Tuning an antibody against a beta-galactosidase domain

The target is a beta-galactosidase C-terminal domain-containing protein from Planctomycetota, possibly just one domain of it. The binding site is mostly loops, with a little helix and strand, and mixes charged side chains, hydrophobic patches and exposed backbone.

Target sequence: MIEEGTWAWLEIGESDLFAGPLPESVACSAFANRELYLVLANYGQAPASVETSGKYVPVAEPSAAGATRWDLEARSLRILRRCDV

Starting antibody Fv, heavy (VH) and light (VL) chains: VH: EVQLQESGPSLVKPSQTLSLTCSVTGDSVTKVSNNWIRKFPGNKLEYMGYILVVGYTEYNPSLKSRISITRDTSKNQYYLQLNSVTTEDTATYYCARGRRVYGLQYWGQGTTLTVSS VL: DVLMTQTPLSLPVSLGDQASISCRSSQSLVYSNGNNYLEWYLQKPGQSPKLLIYKASNRASGVPDRFSGSGSGTDFTLKISRVEAEDLGVYYCFQNYDFPYTFGAGTKLELK

Predicted complex (target, then binder):
């Protein structure tokens, strides 16, 4: 059973999901059911980098190799899924 | 002050299920990841798995089909279940908490489990 | 799995000696943010493990400054500048870089 509501009230950016604090311009939402998803949004005027504590793939590129570093262009958004591999 | 306390049986027969509880005081089980570690005779440590703040779990592949980690936020507790134990599961079991990259700052005292006929 | 190799496995010392413990990982523990996800723990007999060092070189709260960690990538060292009786026990390195997280086999620091 996945607790659908847990993502809504967590301070996700300071959680164990990330290897360190998120850049100030970056916000994250997480959704966990059978899978774990992260939504990373860069609201800033400059590119930002985020490092996750585990490997993810972009939802838009499901066959990509898992990665831990995520570059976000200014005013951009990425949706990531926890990688099985 | 954050404190962790393991509880459960000290003796379990082979093929049975081990169930352990970690009771947490001084902090919420939803603030940081909650971990289970065990120490075998001979002083070898094994990281067993965790439950994240969002409820996501990940288990050591050596245990994946046998292990389950759950929590009860209303009791501020989290749990280890290990199915189909053998004598090779004889160990001292620890619960531990901390943010992943800042280390496991808080540990329970440990509870020793013997698996024997 | 990331293999963690500690040397030596036993380290006899006299009080006041400098002690040095090595830990080598089978793959790099450096993320792109520059952090090395390597920790050191001490376990004394009858006690739970105690965190000494996180991120390879940061002392945990309450850990004396005679403990220092160094290294990066695959090669890490814990040093004790002046061994005291309370420092005796088994030291473990631990990687939290890639799951499953793994410990070294331990180094027993003991009196000659």
């Amino acid at each position: 059973m996945i607790e659908e509501g847990t993502w809504a009230w967590l301070e996700i950016g300071e959680s164990d999901l990330f290897a360190g604090p998120l850049p100030e311009s970056v916000a994250c939402s997480a959704f966990a059911n059978r899978e774990l998803y992260l939504v990373l949004a860069n609201y800033g005027q400059a590119p930002a980098s985020v490092e996750t504590s585990g490997k993810y793939v972009p939802v838009a590129e499901p066959s990509a190799a898992g990665a831990t570093r995520w570059d976000l262009e200014a005013r951009s958004l990425r949706i990531l899924r926890r990688c099985d591999v | 002050e954050v404190q962790l306390q393991e509880s459960g049986p000290s003796l379990v027969k082979p093929s049975q299920t081990l169930s352990l509880t970690c009771s947490v005081t001084g902090d919420s089980v939803t603030k940081v990841s909650n971990n289970w570690i065990r120490k075998f005779p001979g002083n070898k440590l094994e990281y067993m798995g965790y439950i994240l703040v969002v409820g996501y779990t990940e288990y050591n592949p050596s245990l994946k089909s046998r292990i389950s980690i759950t929590r009860d936020t209303s009791k501020n507790q989290y749990y280890l279940q290990l199915n189909s134990v053998t004598t090779e599961d004889t160990a001292t079991y620890y619960c531990a908490r901390g943010r992943r990259v800042y280390g496991l700052q808080y540990w329970g005292q440990g509870t020793t489990l013997t698996v024997s006929s | 799995d990331v293999l963690m190799t500690q040397t030596p496995l036993s380290l006899p010392v006299s009080l006041g000696d400098q002690a040095s413990i090595s830990c080598r990982s089978s793959q790099s523990l450096v993320y792109s943010n520059g952090n090395n996800y390597l920790e050191w723990y001490l376990q004394k007999p009858g006690q739970s493990p105690k965190l000494l060092i996180y991120k390879a070189s940061n002392r945990a709260s309450g850990v004396p400054d005679r403990f220092s960690g160094s290294g990066s990538g695959t090669d890490f060292t814990l040093k004790i500048s002046r061994v005291e009786a309370e420092d005796l026990g088994v030291y473990y390195c631990f990687q939290n870089y890639d799951f499953p997280y793994t410990f070294g086999a331990g180094t027993k620091l003991e009196l000659k």

All structures and binding effects here are predicted by computation, not measured in a laboratory. Numbering is sequential along each chain. Each mutant is compared with the best design so far, called the parent sequence.

Heavy V32T + V54G is disfavored by the calculation. In the parent, heavy Val32 grazes target Asp16 and heavy Val54 rests against target Ala32. The mutant has no reliable pose. Glycine may give up useful packing and loosen the loop, but the two edits cannot be separated.

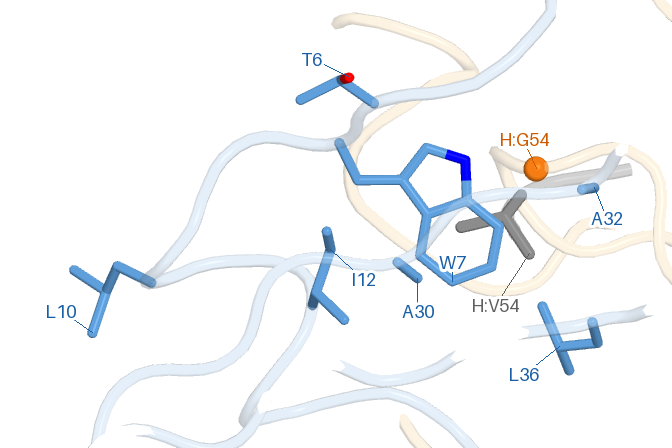
Heavy V54G near target Ala32 and Leu36, with the old side chain in gray, the new one in orange and target residues in blue. Each close-up shows one of several predicted models, with close polar atoms joined by dashes; only those that persist from model to model count as bonds in the text.

Heavy V54Q + Y56Q is predicted to diminish binding. Heavy Val54 meets target Ala32, while the heavy Tyr56 ring lies against target Leu36 and Arg82. With glutamines, the model finds no convincing placement, perhaps because flexible polar side chains suit this largely hydrophobic patch poorly.

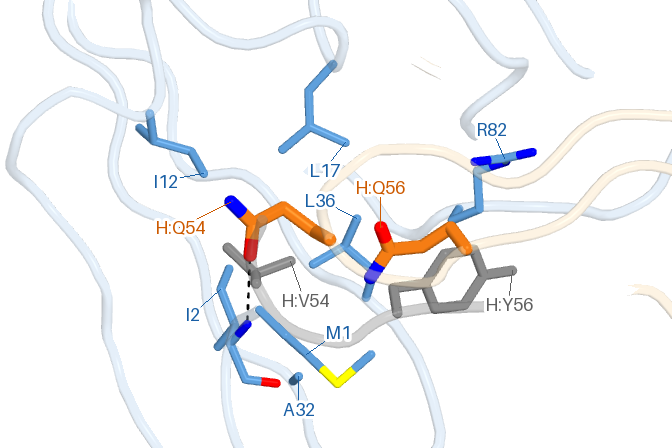
Heavy V54Q + Y56Q near target Ala32, Leu36 and Arg82.

Heavy Y56F + R99K leaves predicted binding about the same. Heavy Phe56 still covers target Leu36 and Arg82, and adds Ala32 and Glu35, suggesting that the hydroxyl is dispensable. Heavy Arg99 hydrogen-bonds to the backbone of target Glu14 and Ser15; lysine keeps the Glu14 bond and leans on Asp16. Neither edit is kept.

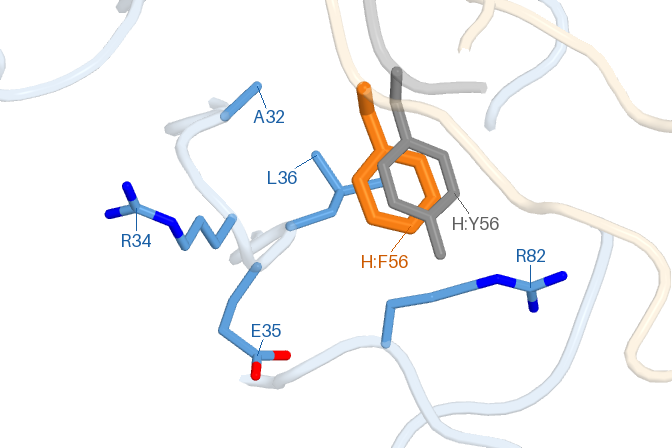
Heavy Y56F beside target Ala32, Glu35, Leu36 and Arg82.

Heavy V53T is neutral in the calculation. Valine and threonine are similar in shape, and both only brush target Ser15. Heavy Leu52 gains contact with target Asp16, while heavy Arg99 loses its bond to the target Ser15 backbone. The parent stays.

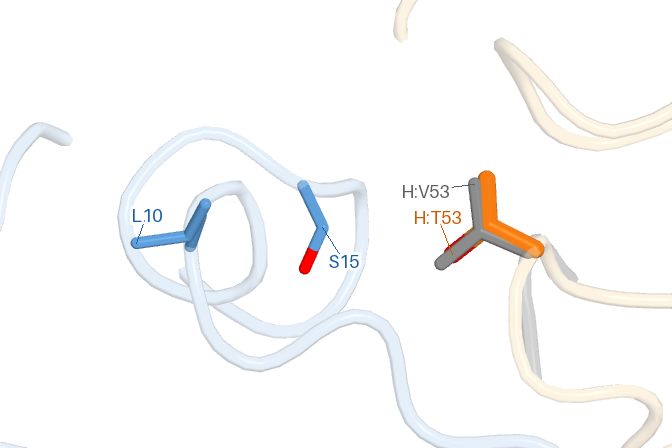
Heavy V53T near target Leu10 and Ser15.

Heavy R100Q is predicted to boost binding. Heavy Arg100 hydrogen-bonds through its backbone to target Asp16, and both touches target Ser53 and bonds to its backbone. Glutamine makes only glancing contact with either, so the contacts do not explain the gain. Shedding a positive charge near the loop bearing target Lys55 might help. The edit joins the parent sequence.

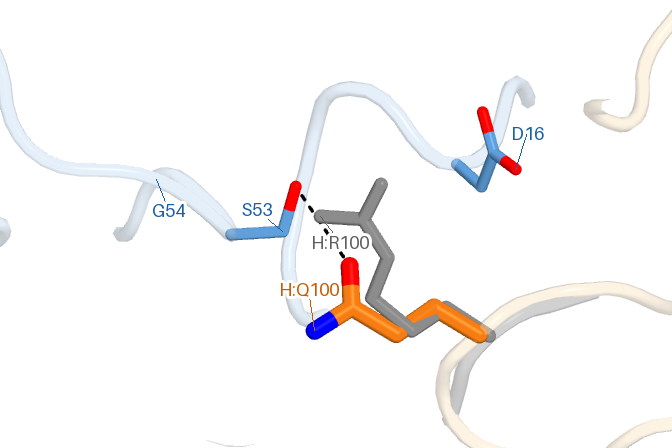
Heavy R100Q with target Asp16, Ser53 and Gly54.

Heavy V101E is favored by the calculation. Valine simply sits against target Ala19. Glutamate keeps that contact, extends to target Gly20 and hydrogen-bonds to its backbone, a natural partner for a carboxylate. Around target Asp16, heavy Leu52 and Val53 move into contact, the latter with a backbone hydrogen bond, while heavy Ser33 loses its side-chain bond. The edit is carried forward.

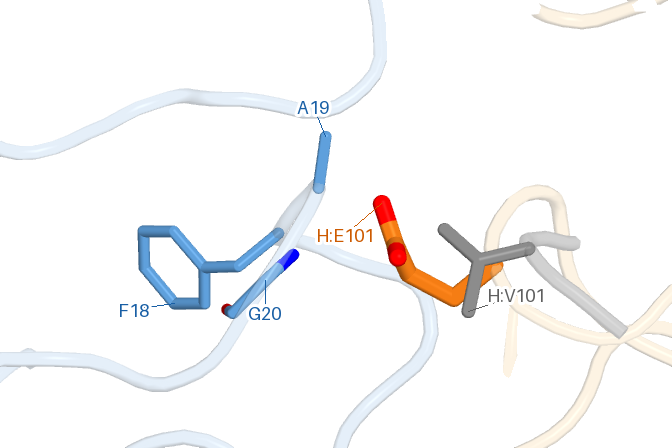
Heavy V101E beside target Phe18, Ala19 and Gly20.

Heavy K31Y + Y56I is predicted to diminish binding sharply. Heavy Lys31 lies against target Glu11 and shares a backbone hydrogen bond with target Asp16, while heavy Tyr56 spans target Glu35, Leu36 and Arg82. No trustworthy pose survives. Losing the positive charge beside an acid, losing the flat ring, or both could be responsible.

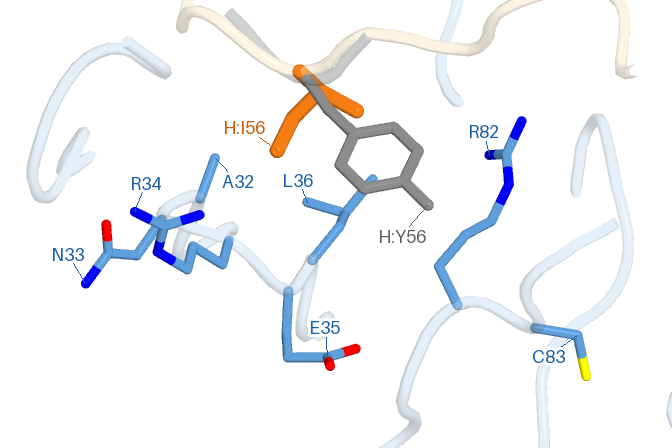
Heavy Y56I, overlaid on the parent's pose, near target Glu35, Leu36 and Arg82.

The calculation strongly disfavors heavy L52T + light D98L. In the parent, heavy Leu52 presses against target Asp16, and light Asp98 forms a salt bridge with target Lys55. The mutant cannot be placed with confidence. Leucine cannot replace that charge pair and threonine offers less packing surface, so either edit may contribute.

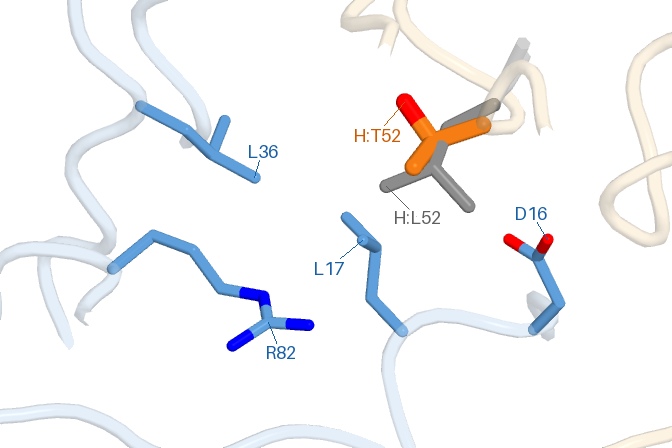
Heavy L52T near target Asp16, Leu17, Leu36 and Arg82.

Heavy L52F + E101V brings a large drop in predicted binding. The edits alter heavy Leu52, which contacts target Asp16, and remove the carboxylate that bonds to the target Gly20 backbone. The pose is again uncertain. Phenylalanine may fit poorly where leucine sits, though its share of the loss is unknown.

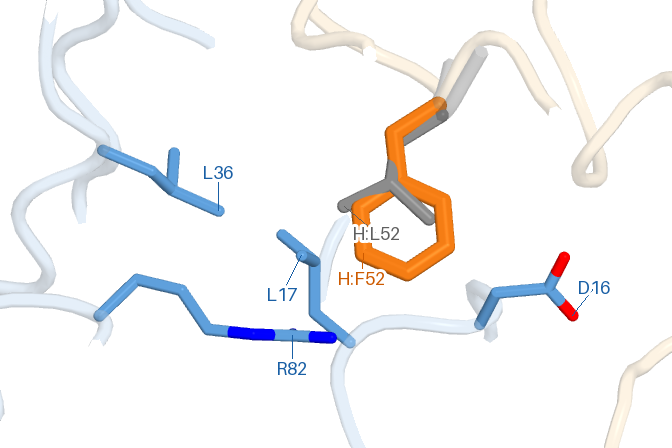
Heavy L52F among target Asp16, Leu17, Leu36 and Arg82.

Heavy Y50S + V53Y is favored by the calculation. Heavy Tyr50 hydrogen-bonds to target Arg82, whereas serine has no lasting target contact. Heavy Tyr53 keeps valine's backbone bond to target Asp16 but not its packing there. Nearby, heavy Ser33 regains its side-chain bond to target Asp16 and heavy Val54 reaches target Leu36, so the benefit may come from how the loops settle. Both edits enter the parent sequence.

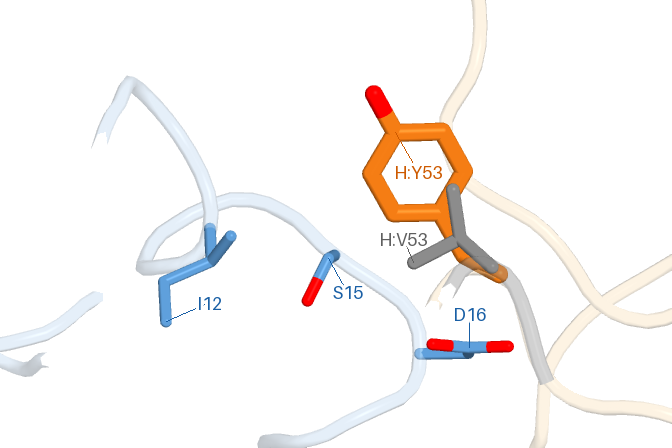
Heavy V53Y near target Ile12, Ser15 and Asp16.

Heavy S33G + light Y37N is predicted to diminish binding. Heavy Ser33 holds target Asp16 by both backbone and hydroxyl, and glycine keeps only the backbone bond. Light Tyr37 just reaches target Ala19, a contact asparagine lacks. Other contacts shuffle, with heavy Arg99 no longer lying against target Ser15 and Asp16. The missing hydroxyl is a plausible cause, but it is not tested alone.

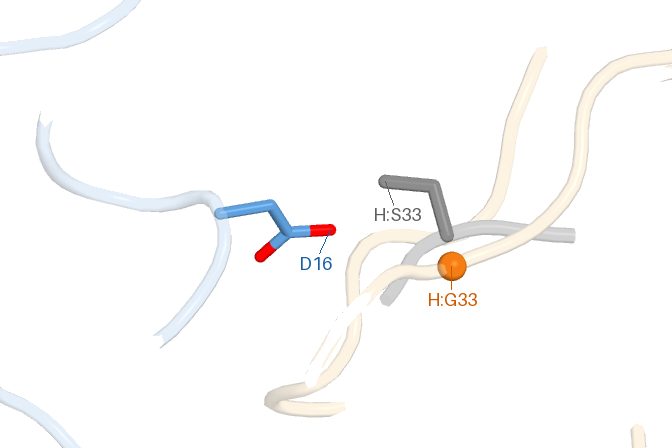
Heavy S33G next to target Asp16.

Heavy Y53V is disfavored by the calculation. Valine preserves the backbone bond to target Asp16 and even adds packing against target Trp7 and Asp16. However, heavy Lys31 loses its hold on target Ser15 and Asp16, and heavy Glu58 leaves target Val85. This single reversion supports keeping tyrosine, which may help position its neighbors.

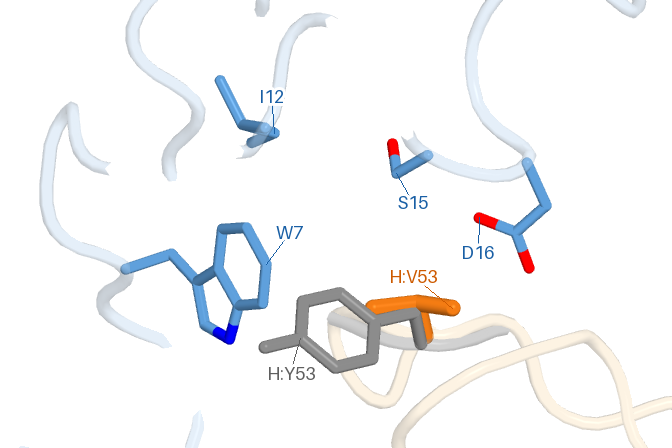
Heavy Y53V with target Trp7, Ile12, Ser15 and Asp16.

Predicted binding diminishes with heavy E58R. Glutamate forms a salt bridge with target Arg82 and touches target Val85. Arginine reaches target Asp84 instead, but puts a positive charge close to target Arg82. Trading attraction for repulsion is the likely cost.

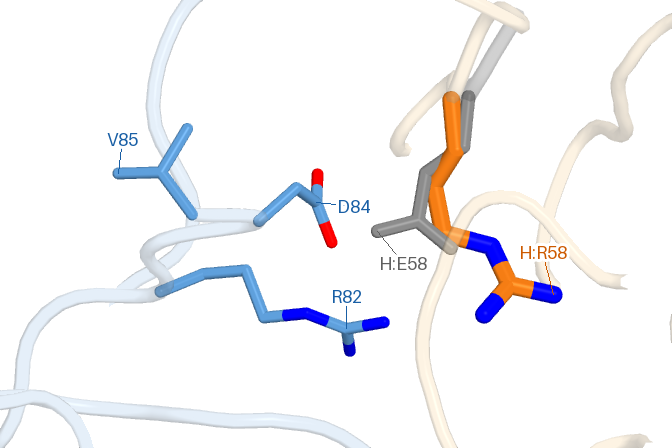
Heavy E58R near target Arg82, Asp84 and Val85.

Light Y31L makes little difference to predicted binding. Tyrosine contacts target Ala19, Glu51 and Thr68 and hydrogen-bonds to the target Gly54 backbone. Leucine retains only the Glu51 contact, while light Asn33 gains a backbone bond to that same residue, which may compensate. The parent keeps tyrosine.

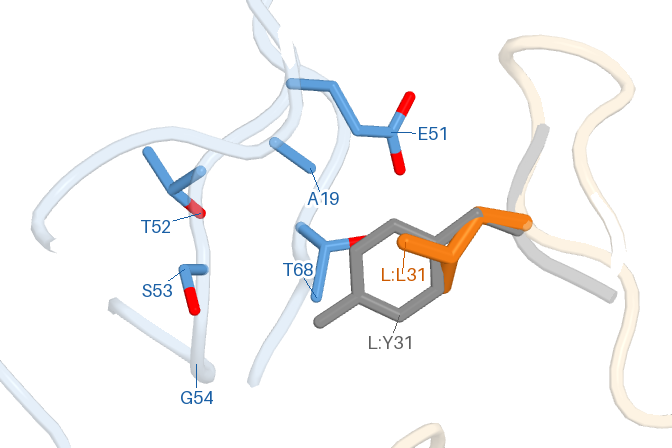
Light Y31L beside target Ala19, Glu51, Gly54 and Thr68.

Heavy E101V on its own is disfavored by the calculation. Both side chains rest on target Ala19, and this parent's model lacks the bond to target Gly20, so local contacts do not explain the loss. Farther off, heavy Val54 loses target Leu36 and heavy Glu58 loses target Val85, hinting at a shifted pose. Glutamate stays.

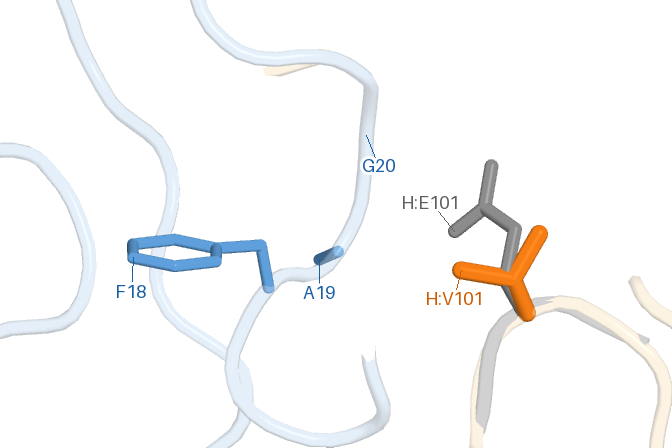
Heavy E101V near target Phe18, Ala19 and Gly20.

Heavy S50H + light F99M is predicted to boost binding. Heavy His50 lightly touches target Arg82, where serine has no steady contact. Light Met99 lies against target Val85 as phenylalanine does, and heavy Val54 loses target Leu36. These small changes do not clearly explain the gain, though histidine may fill space and flexible methionine may fit more snugly. Both edits are carried forward.

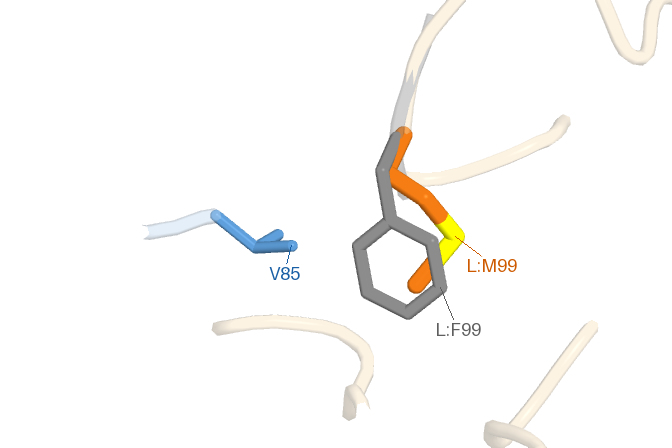
Light F99M next to target Val85.

Heavy Y59F leaves the prediction essentially unchanged. Either ring only skims target Val85, so the hydroxyl seems to matter little. The salt bridge from heavy Lys31 to target Glu11 disappears without an evident penalty. The parent is retained.

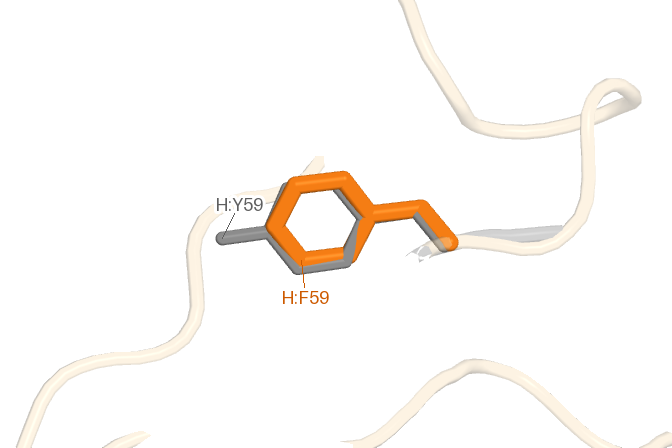
Heavy Y59F, with no target residue close enough to be drawn.

The best design overall carries heavy Y50H + V53Y + R100Q + V101E and light F99M. The calculation favors it by a wide margin over the start and models its interface confidently.

Final sequence: VH: EVQLQESGPSLVKPSQTLSLTCSVTGDSVTKVSNNWIRKFPGNKLEYMGHILYVGYTEYNPSLKSRISITRDTSKNQYYLQLNSVTTEDTATYYCARGRQEYGLQYWGQGTTLTVSS VL: DVLMTQTPLSLPVSLGDQASISCRSSQSLVYSNGNNYLEWYLQKPGQSPKLLIYKASNRASGVPDRFSGSGSGTDFTLKISRVEAEDLGVYYCFQNYDMPYTFGAGTKLELK

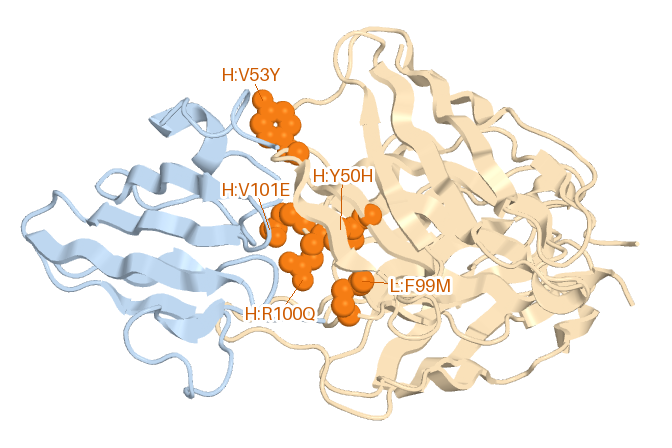
The final complex, with the target in pale blue, the antibody in pale orange and side chains that differ from the start as orange spheres.

The predictions favor a binder that grips the target loop from Ser15 to Gly20 with hydrogen bonds. Target Asp16 is central, held by the heavy Ser33 hydroxyl, the backbone of heavy Lys31, Ser33 and Tyr53, and packing from heavy Leu52. Heavy Arg99 bonds to the loop's backbone. Tyrosine is preferred over valine at heavy 53, where it reaches target Ile12, glutamine over arginine at heavy 100 beside target Ser53, and glutamate over valine at heavy 101 beside target Ala19 and Gly20.

Around that loop, the predictions favor matching charges and covering hydrophobic surface. Heavy Glu58 pairs with target Arg82, and light Asp98 with target Lys55, though only the former is tested alone. An aromatic ring at heavy 56 appears to suit target Leu36 and Arg82, heavy Val54 meets target Leu17, and light Met99, favored together with heavy His50, covers target Val85. Light residues 31 to 33 surround target Glu51, and light 31 tolerates leucine.

The clearest thing to avoid is a positive charge at heavy 58. Paired edits also argue, less firmly, against replacing heavy Ser33, Leu52, Val54 or light Asp98, or removing the ring at heavy 56.